The target is a carrier domain-containing protein from Streptosporangiales, and the sequence used here may be a single domain of it. The site is a mostly helical surface near the end of this sequence, bordered by loops. The binder is a 118-residue nanobody (VHH).

Target sequence: MAQPGSFTLDDLKEVMRACAGVTDSVDLDSDIADITFTDLGYDSLAVLEMAAKLQNHLGVVIPDDVAEQLPTPRALAEYVNVRLAA

Starting design: EVQLVESGGGLVQPGGSLTLSCAASGFTISPYVMAWYRQAPGKKRELVAGVLSGGRTFYMDSVKGRFTISRDNAKNSVYLQMNSLRAEDTAVYYCAALEDGATYRAYWGQGTLVTVSS

All structures here are computed, and each outcome reflects a prediction about the interface, not a measured affinity. Numbering is sequential along each chain and follows no antibody scheme.

In the starting model, binder V33 (CDR1), L52 and F58 (CDR2), and L98 and Y104 (CDR3) lie along the target helix from A75 to A85. Binder S53 hydrogen-bonds to target E78, and framework residues Y37, L47 and M60 meet the target between V82 and A86. Each trial modifies the current lead, the best design so far.

## Trial 1: S53R/Y104S

The double mutation S53R/Y104S gives a much poorer predicted binder than the starting design, which remains the current lead. Originally, binder S53 hydrogen-bonds to target E78 through its backbone and side chain, while Y104 rests against target E78 and N81. The variant cannot be placed reliably on the target, so its contacts are unknown, and this trial cannot divide the loss between the mutations.

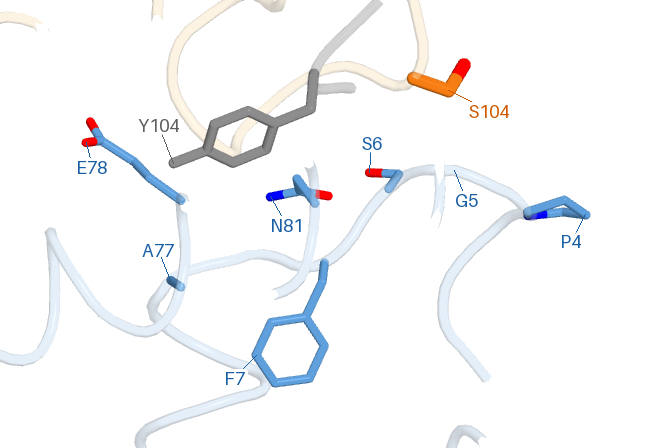
Y104S near target S6, E78 and N81, with the old side chain in gray, the new one in orange and target residues in blue. Only one of the repeated predictions is pictured each time, with dashes for its possible hydrogen bonds; the description keeps to bonds found in a majority of the models.

## Trial 2: D100S

D100S, in CDR3, is a predicted gain and is carried forward. The aspartate has no consistent partner, whereas serine sits against target A77. Binder A35 and Y37 also gain packing against target V82, and R56 trades contact with target P71 for a hydrogen bond to the Q69 backbone. A small, neutral residue may be easier to accommodate near the target's acidic E78.

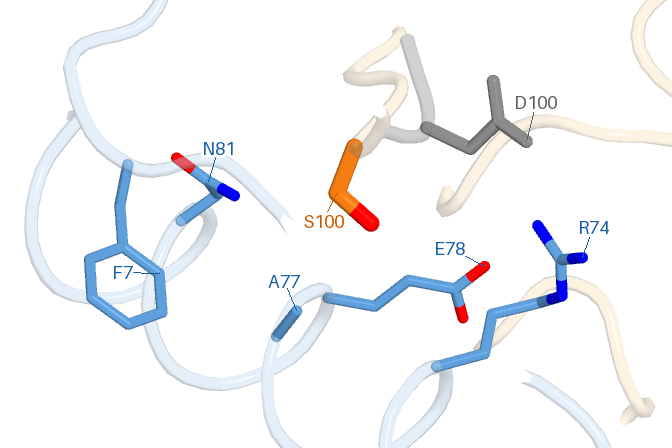
D100S near target A77, E78 and N81, with the old binder superimposed on the new pose.

## Trial 3: E99L

E99L comes out ahead in the prediction and joins D100S in the current lead. Neither glutamate nor leucine at this CDR3 position keeps contact with the target, but binder G101 gains a backbone-to-backbone hydrogen bond with target L9. The benefit may be indirect, through a change in loop shape or the removal of another negative charge.

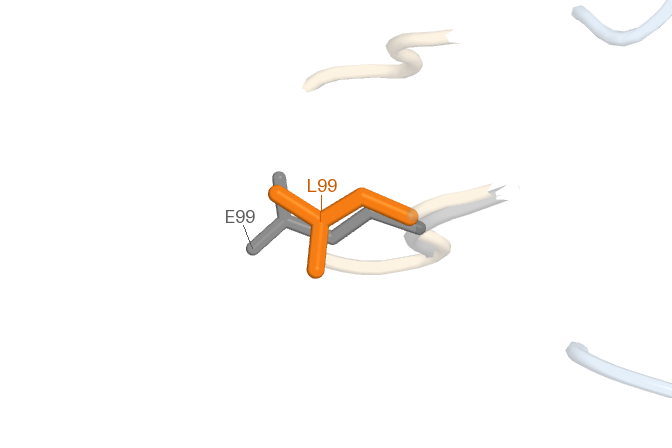
E99L, with no target residue close enough to be drawn.

## Trial 4: Y104K

Y104K is expected to hurt and is not kept. In the current lead, this CDR3 tyrosine lies against target G5, S6 and N81, while lysine reaches only S6. Binder L98 also loses target N81, and R56 shifts from target Q69 to P71. The broad aromatic ring probably spans the gap between the target's N-terminal loop and the helix better than a flexible, charged chain.

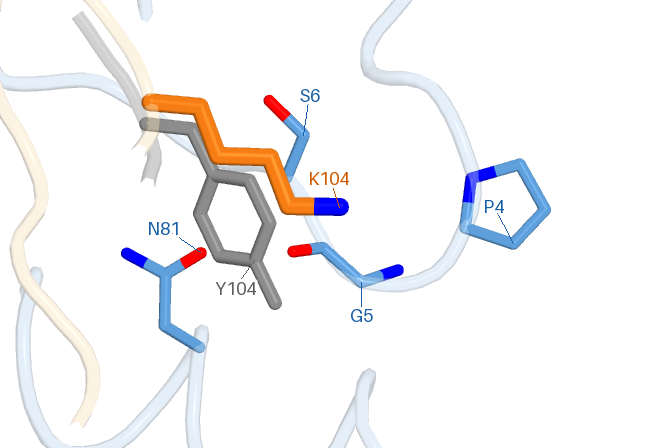
Y104K beside target G5, S6 and N81.

## Trial 5: S53Y

S53Y, in CDR2, is a large predicted loss, and the current lead stands. Serine hydrogen-bonds to target E78, but with tyrosine there is no dependable model of the complex. Arginine in trial 1 was also bulky, which fits the idea that close approach to E78 requires a small residue here.

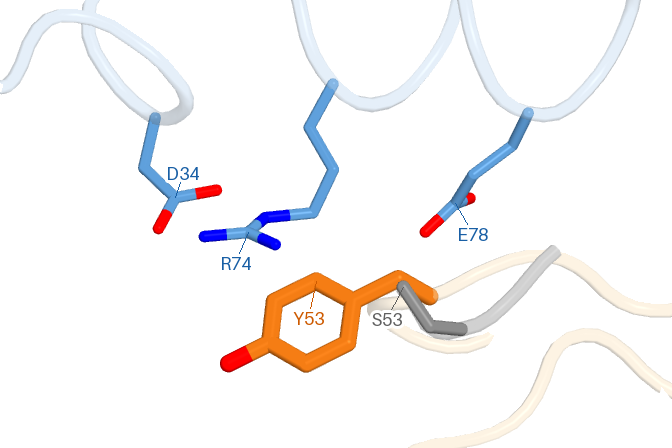
S53Y with target D34, R74 and E78.

## Trial 6: A102L

A102L leaves the prediction about level and is not adopted. This CDR3 alanine only grazes target T8, and leucine makes similarly faint contact with T8 and D10. Binder S100 loses the packing against target E78 that it has in the current lead. Position 102 seems too peripheral for extra hydrophobic bulk to pay off.

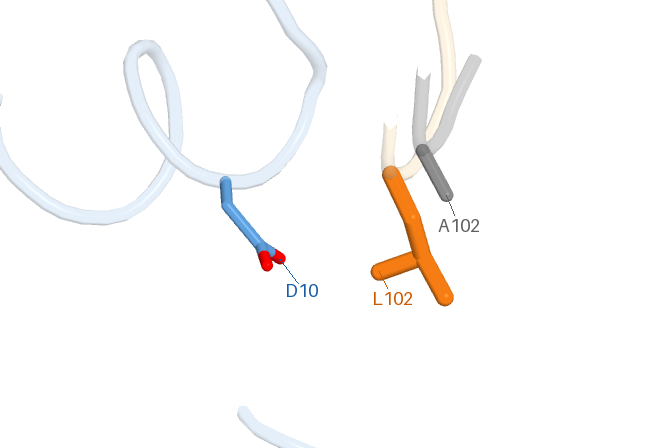
A102L next to target D10.

## Trial 7: L98N

L98N comes out far behind in the prediction and is dropped. The CDR3 leucine packs against target N81 and V82, whereas asparagine just brushes N81 and A85. Binder A35 loses target V82, Y37 loses target A85, and R45 loses its hydrogen bond to the A85 backbone. New contacts from binder R56 and F58 to target residues 69 to 71 do not compensate. A polar amide is probably a poor cover for the nonpolar patch formed by V82 and A85.

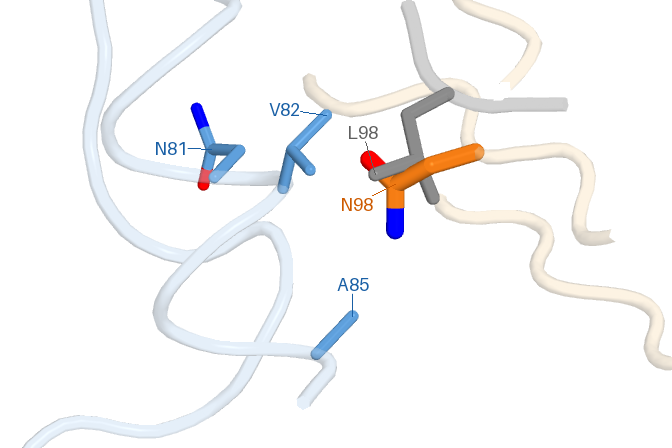
L98N with target N81, V82 and A85.

## Trial 8: R56I/A102G

Together, R56I/A102G make no clear predicted difference, so neither is kept. In CDR2, R56 hydrogen-bonds to the backbones of target E68 and Q69 and leans on Q69, while isoleucine packs against P71. Glycine at 102 gives up the faint contact with target T8, and binder S100 moves from target A77 and E78 to N81. Nonpolar packing may replace the arginine's hydrogen bonds, although the mutations could also offset each other.

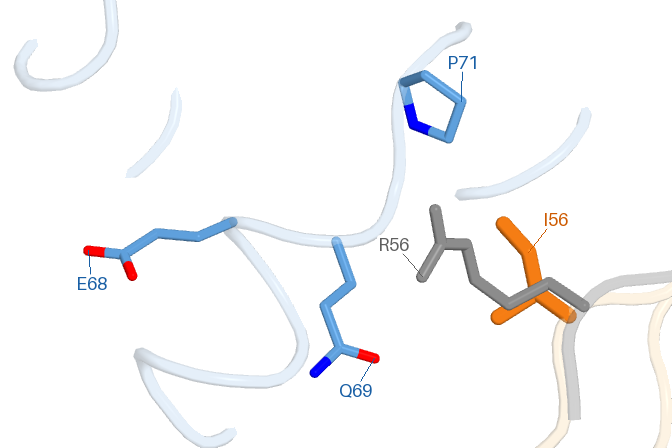
R56I beside target E68, Q69 and P71.

## Trial 9: F58I

With F58I, the design is a poorer predicted binder, and phenylalanine stays. The CDR2 ring touches both target Y79 and V82, but isoleucine retains only Y79. Binder A35 loses its contact with V82 as well. Hydrophobicity alone appears insufficient here, as the ring's reach and flat face may be needed to cover both residues.

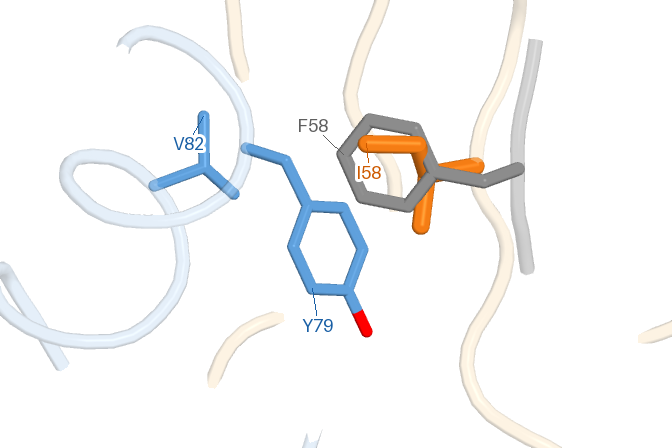
F58I with target Y79 and V82.

## Trial 10: L52W

L52W is expected to hurt greatly and is set aside. This CDR2 leucine fits against target A75 and E78. Tryptophan keeps those contacts, adds L70 and Y79, and forms its own hydrogen bond to E78. However, binder S53 loses its backbone and side-chain hydrogen bonds to E78, and A35 loses target V82. The large ring seems to gain its contacts by displacing more valuable ones nearby.

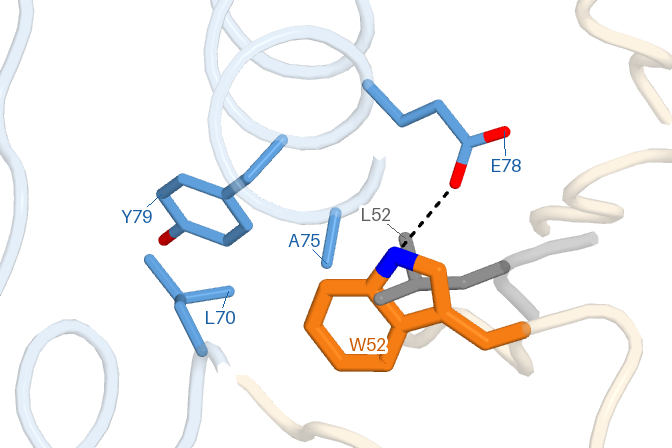
L52W among target L70, A75, E78 and Y79.

## Trial 11: V33A/A102S

V33A/A102S is a better predicted binder, and both mutations enter the current lead alongside E99L/D100S. In CDR1, V33 contacts target E78 and V82, while alanine keeps only E78. Serine at 102 lightly touches target T8 and L9, where alanine skimmed T8 alone. These contacts do not explain the gain, and neither mutation can be credited separately.

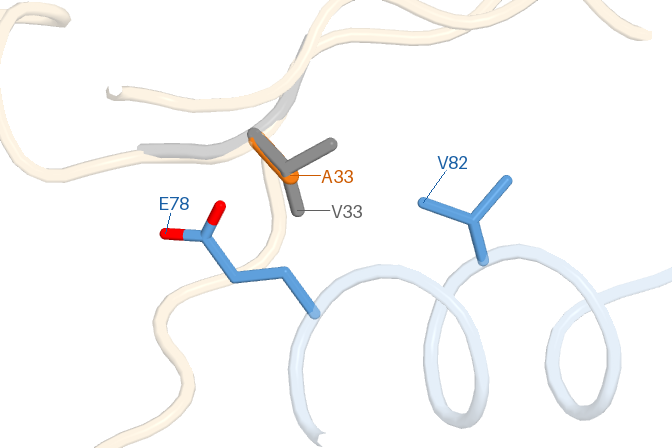
V33A next to target E78 and V82.

## Trial 12: R56T

R56T is roughly neutral in the prediction, so arginine stays. Threonine preserves the hydrogen bond to the target Q69 backbone but gives up packing against Q69 and P71. Meanwhile, binder L52 gains target Y79, and the S100 backbone hydrogen-bonds to target R74. Taken with trial 8, this suggests that position 56 needs neither arginine's length nor its charge.

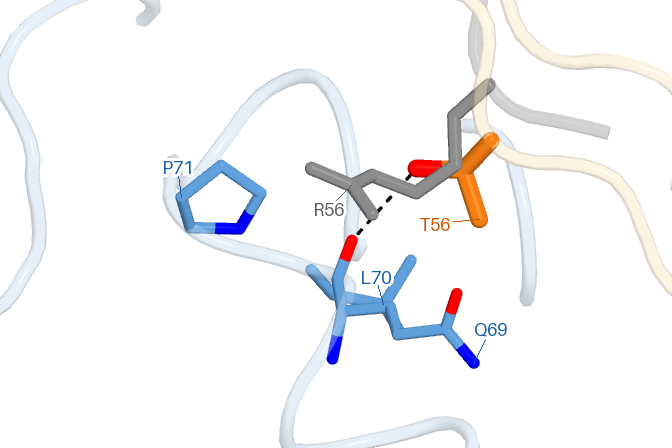
R56T beside target Q69, L70 and P71.

## Trial 13: S100I

S100I comes out about even with the current lead in the prediction and is not carried forward. By now, serine lies against target A77 and E78 and hydrogen-bonds to N81. Isoleucine instead packs against T8, E78 and N81, while binder L98 loses target A85. The new packing may make up for the missing hydrogen bond.

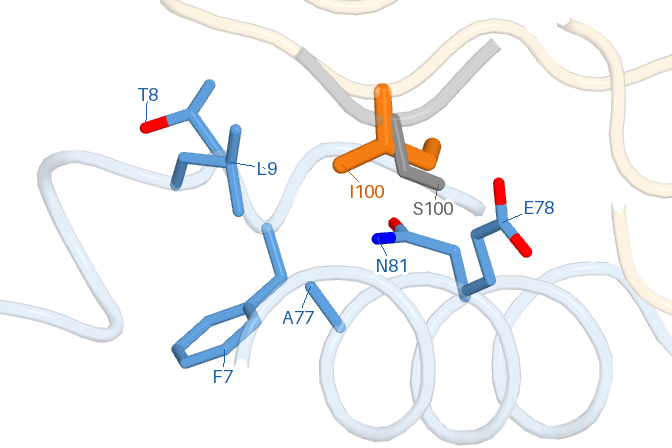
S100I with target T8, A77, E78 and N81.

## Trial 14: A35D

A35D brings a large predicted loss and is discarded. The CDR1 alanine sits against target V82, and the aspartate variant has no trustworthy placement on the target. A likely reason is the cost of burying a larger, charged group against a valine, which cannot replace the hydrogen bonds that a carboxylate makes with water.

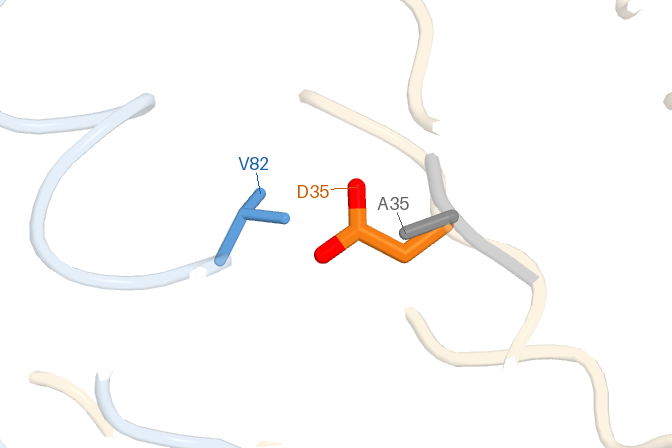
A35D near target V82, with the variant superimposed on the earlier design's pose.

## Trial 15: L52A

L52A is a far poorer predicted binder, so leucine is retained. Leucine covers target A75 and E78, while the alanine variant is modelled too uncertainly to assign contacts. Since tryptophan also fares badly, this position appears to need an intermediate size, enough to fill the space without crowding binder S53 away from E78.

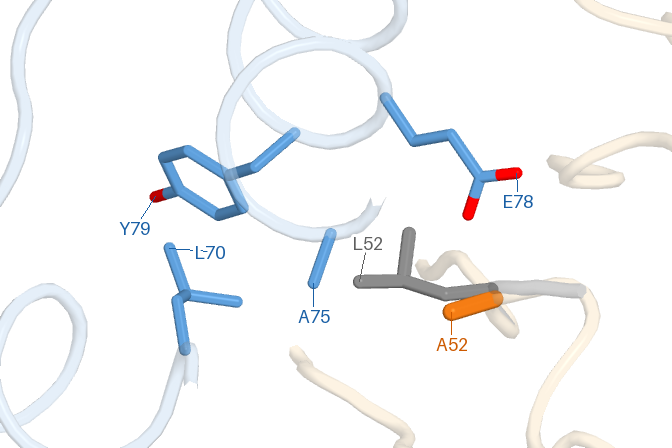
L52A near target A75, E78 and Y79, with the variant overlaid on the earlier design's pose.

## Trial 16: S100N

S100N comes out behind in the prediction, leaving the current lead unchanged. Asparagine still contacts target A77 and E78 but lacks serine's hydrogen bond to N81. Isoleucine also lacks that bond yet holds level, perhaps because it packs against N81 and T8, whereas asparagine adds no contact in exchange.

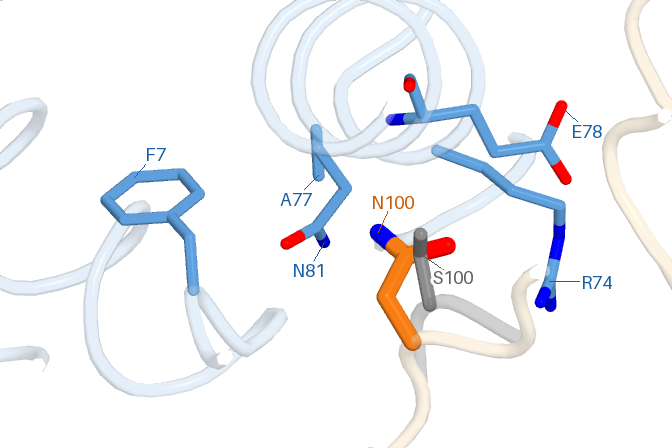
S100N with target A77, E78 and N81.

## The resulting design

The best design of the series carries V33A/E99L/D100S/A102S, from trials 2, 3 and 11. It is a far better predicted binder than the starting design, and its interface is modelled with confidence.

Final design: EVQLVESGGGLVQPGGSLTLSCAASGFTISPYAMAWYRQAPGKKRELVAGVLSGGRTFYMDSVKGRFTISRDNAKNSVYLQMNSLRAEDTAVYYCAALLSGSTYRAYWGQGTLVTVSS

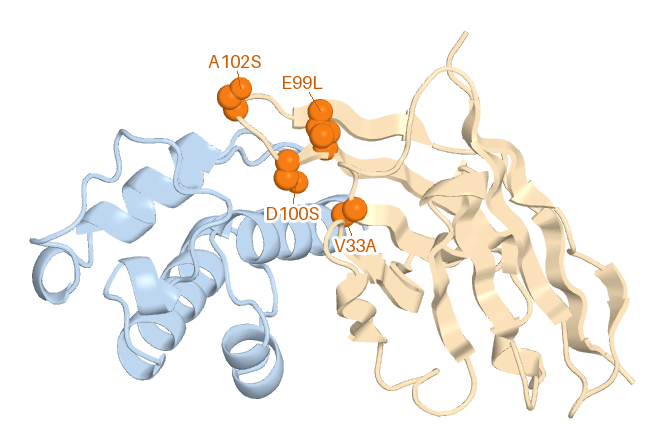
The whole final complex, with the target in pale blue, the binder in pale orange and side chains that differ from the start as orange spheres.

## What the target wants from a binder

The predictions favor a close polar fit at target E78 and nonpolar cover around target V82. At E78, they prefer a small hydrogen-bonding serine at binder position 53 beside a medium-sized leucine at 52. Around V82, they prefer a small alanine at binder position 35, an aromatic ring at 58 and a hydrophobic leucine at 98. Tyrosine at 104 links target N81 to the N-terminal loop. Framework residues Y37, R45, L47, M60 and W108 complete the modelled interface from target V82 to A86, although no trial varies them.

In CDR3, the predictions favor leucine over glutamate at 99 and serine over aspartate at 100, where isoleucine does about as well as serine and asparagine does worse. Binder positions 56 and 102 appear tolerant of varied side chains.

The changes to avoid, according to the predictions, are bulk at 53, a much larger or smaller residue at 52, negative charge at 35, a polar replacement at 98, and loss of the ring at 58 or 104. Added contacts are not expected to help when they come at the expense of the fit around target E78 and V82.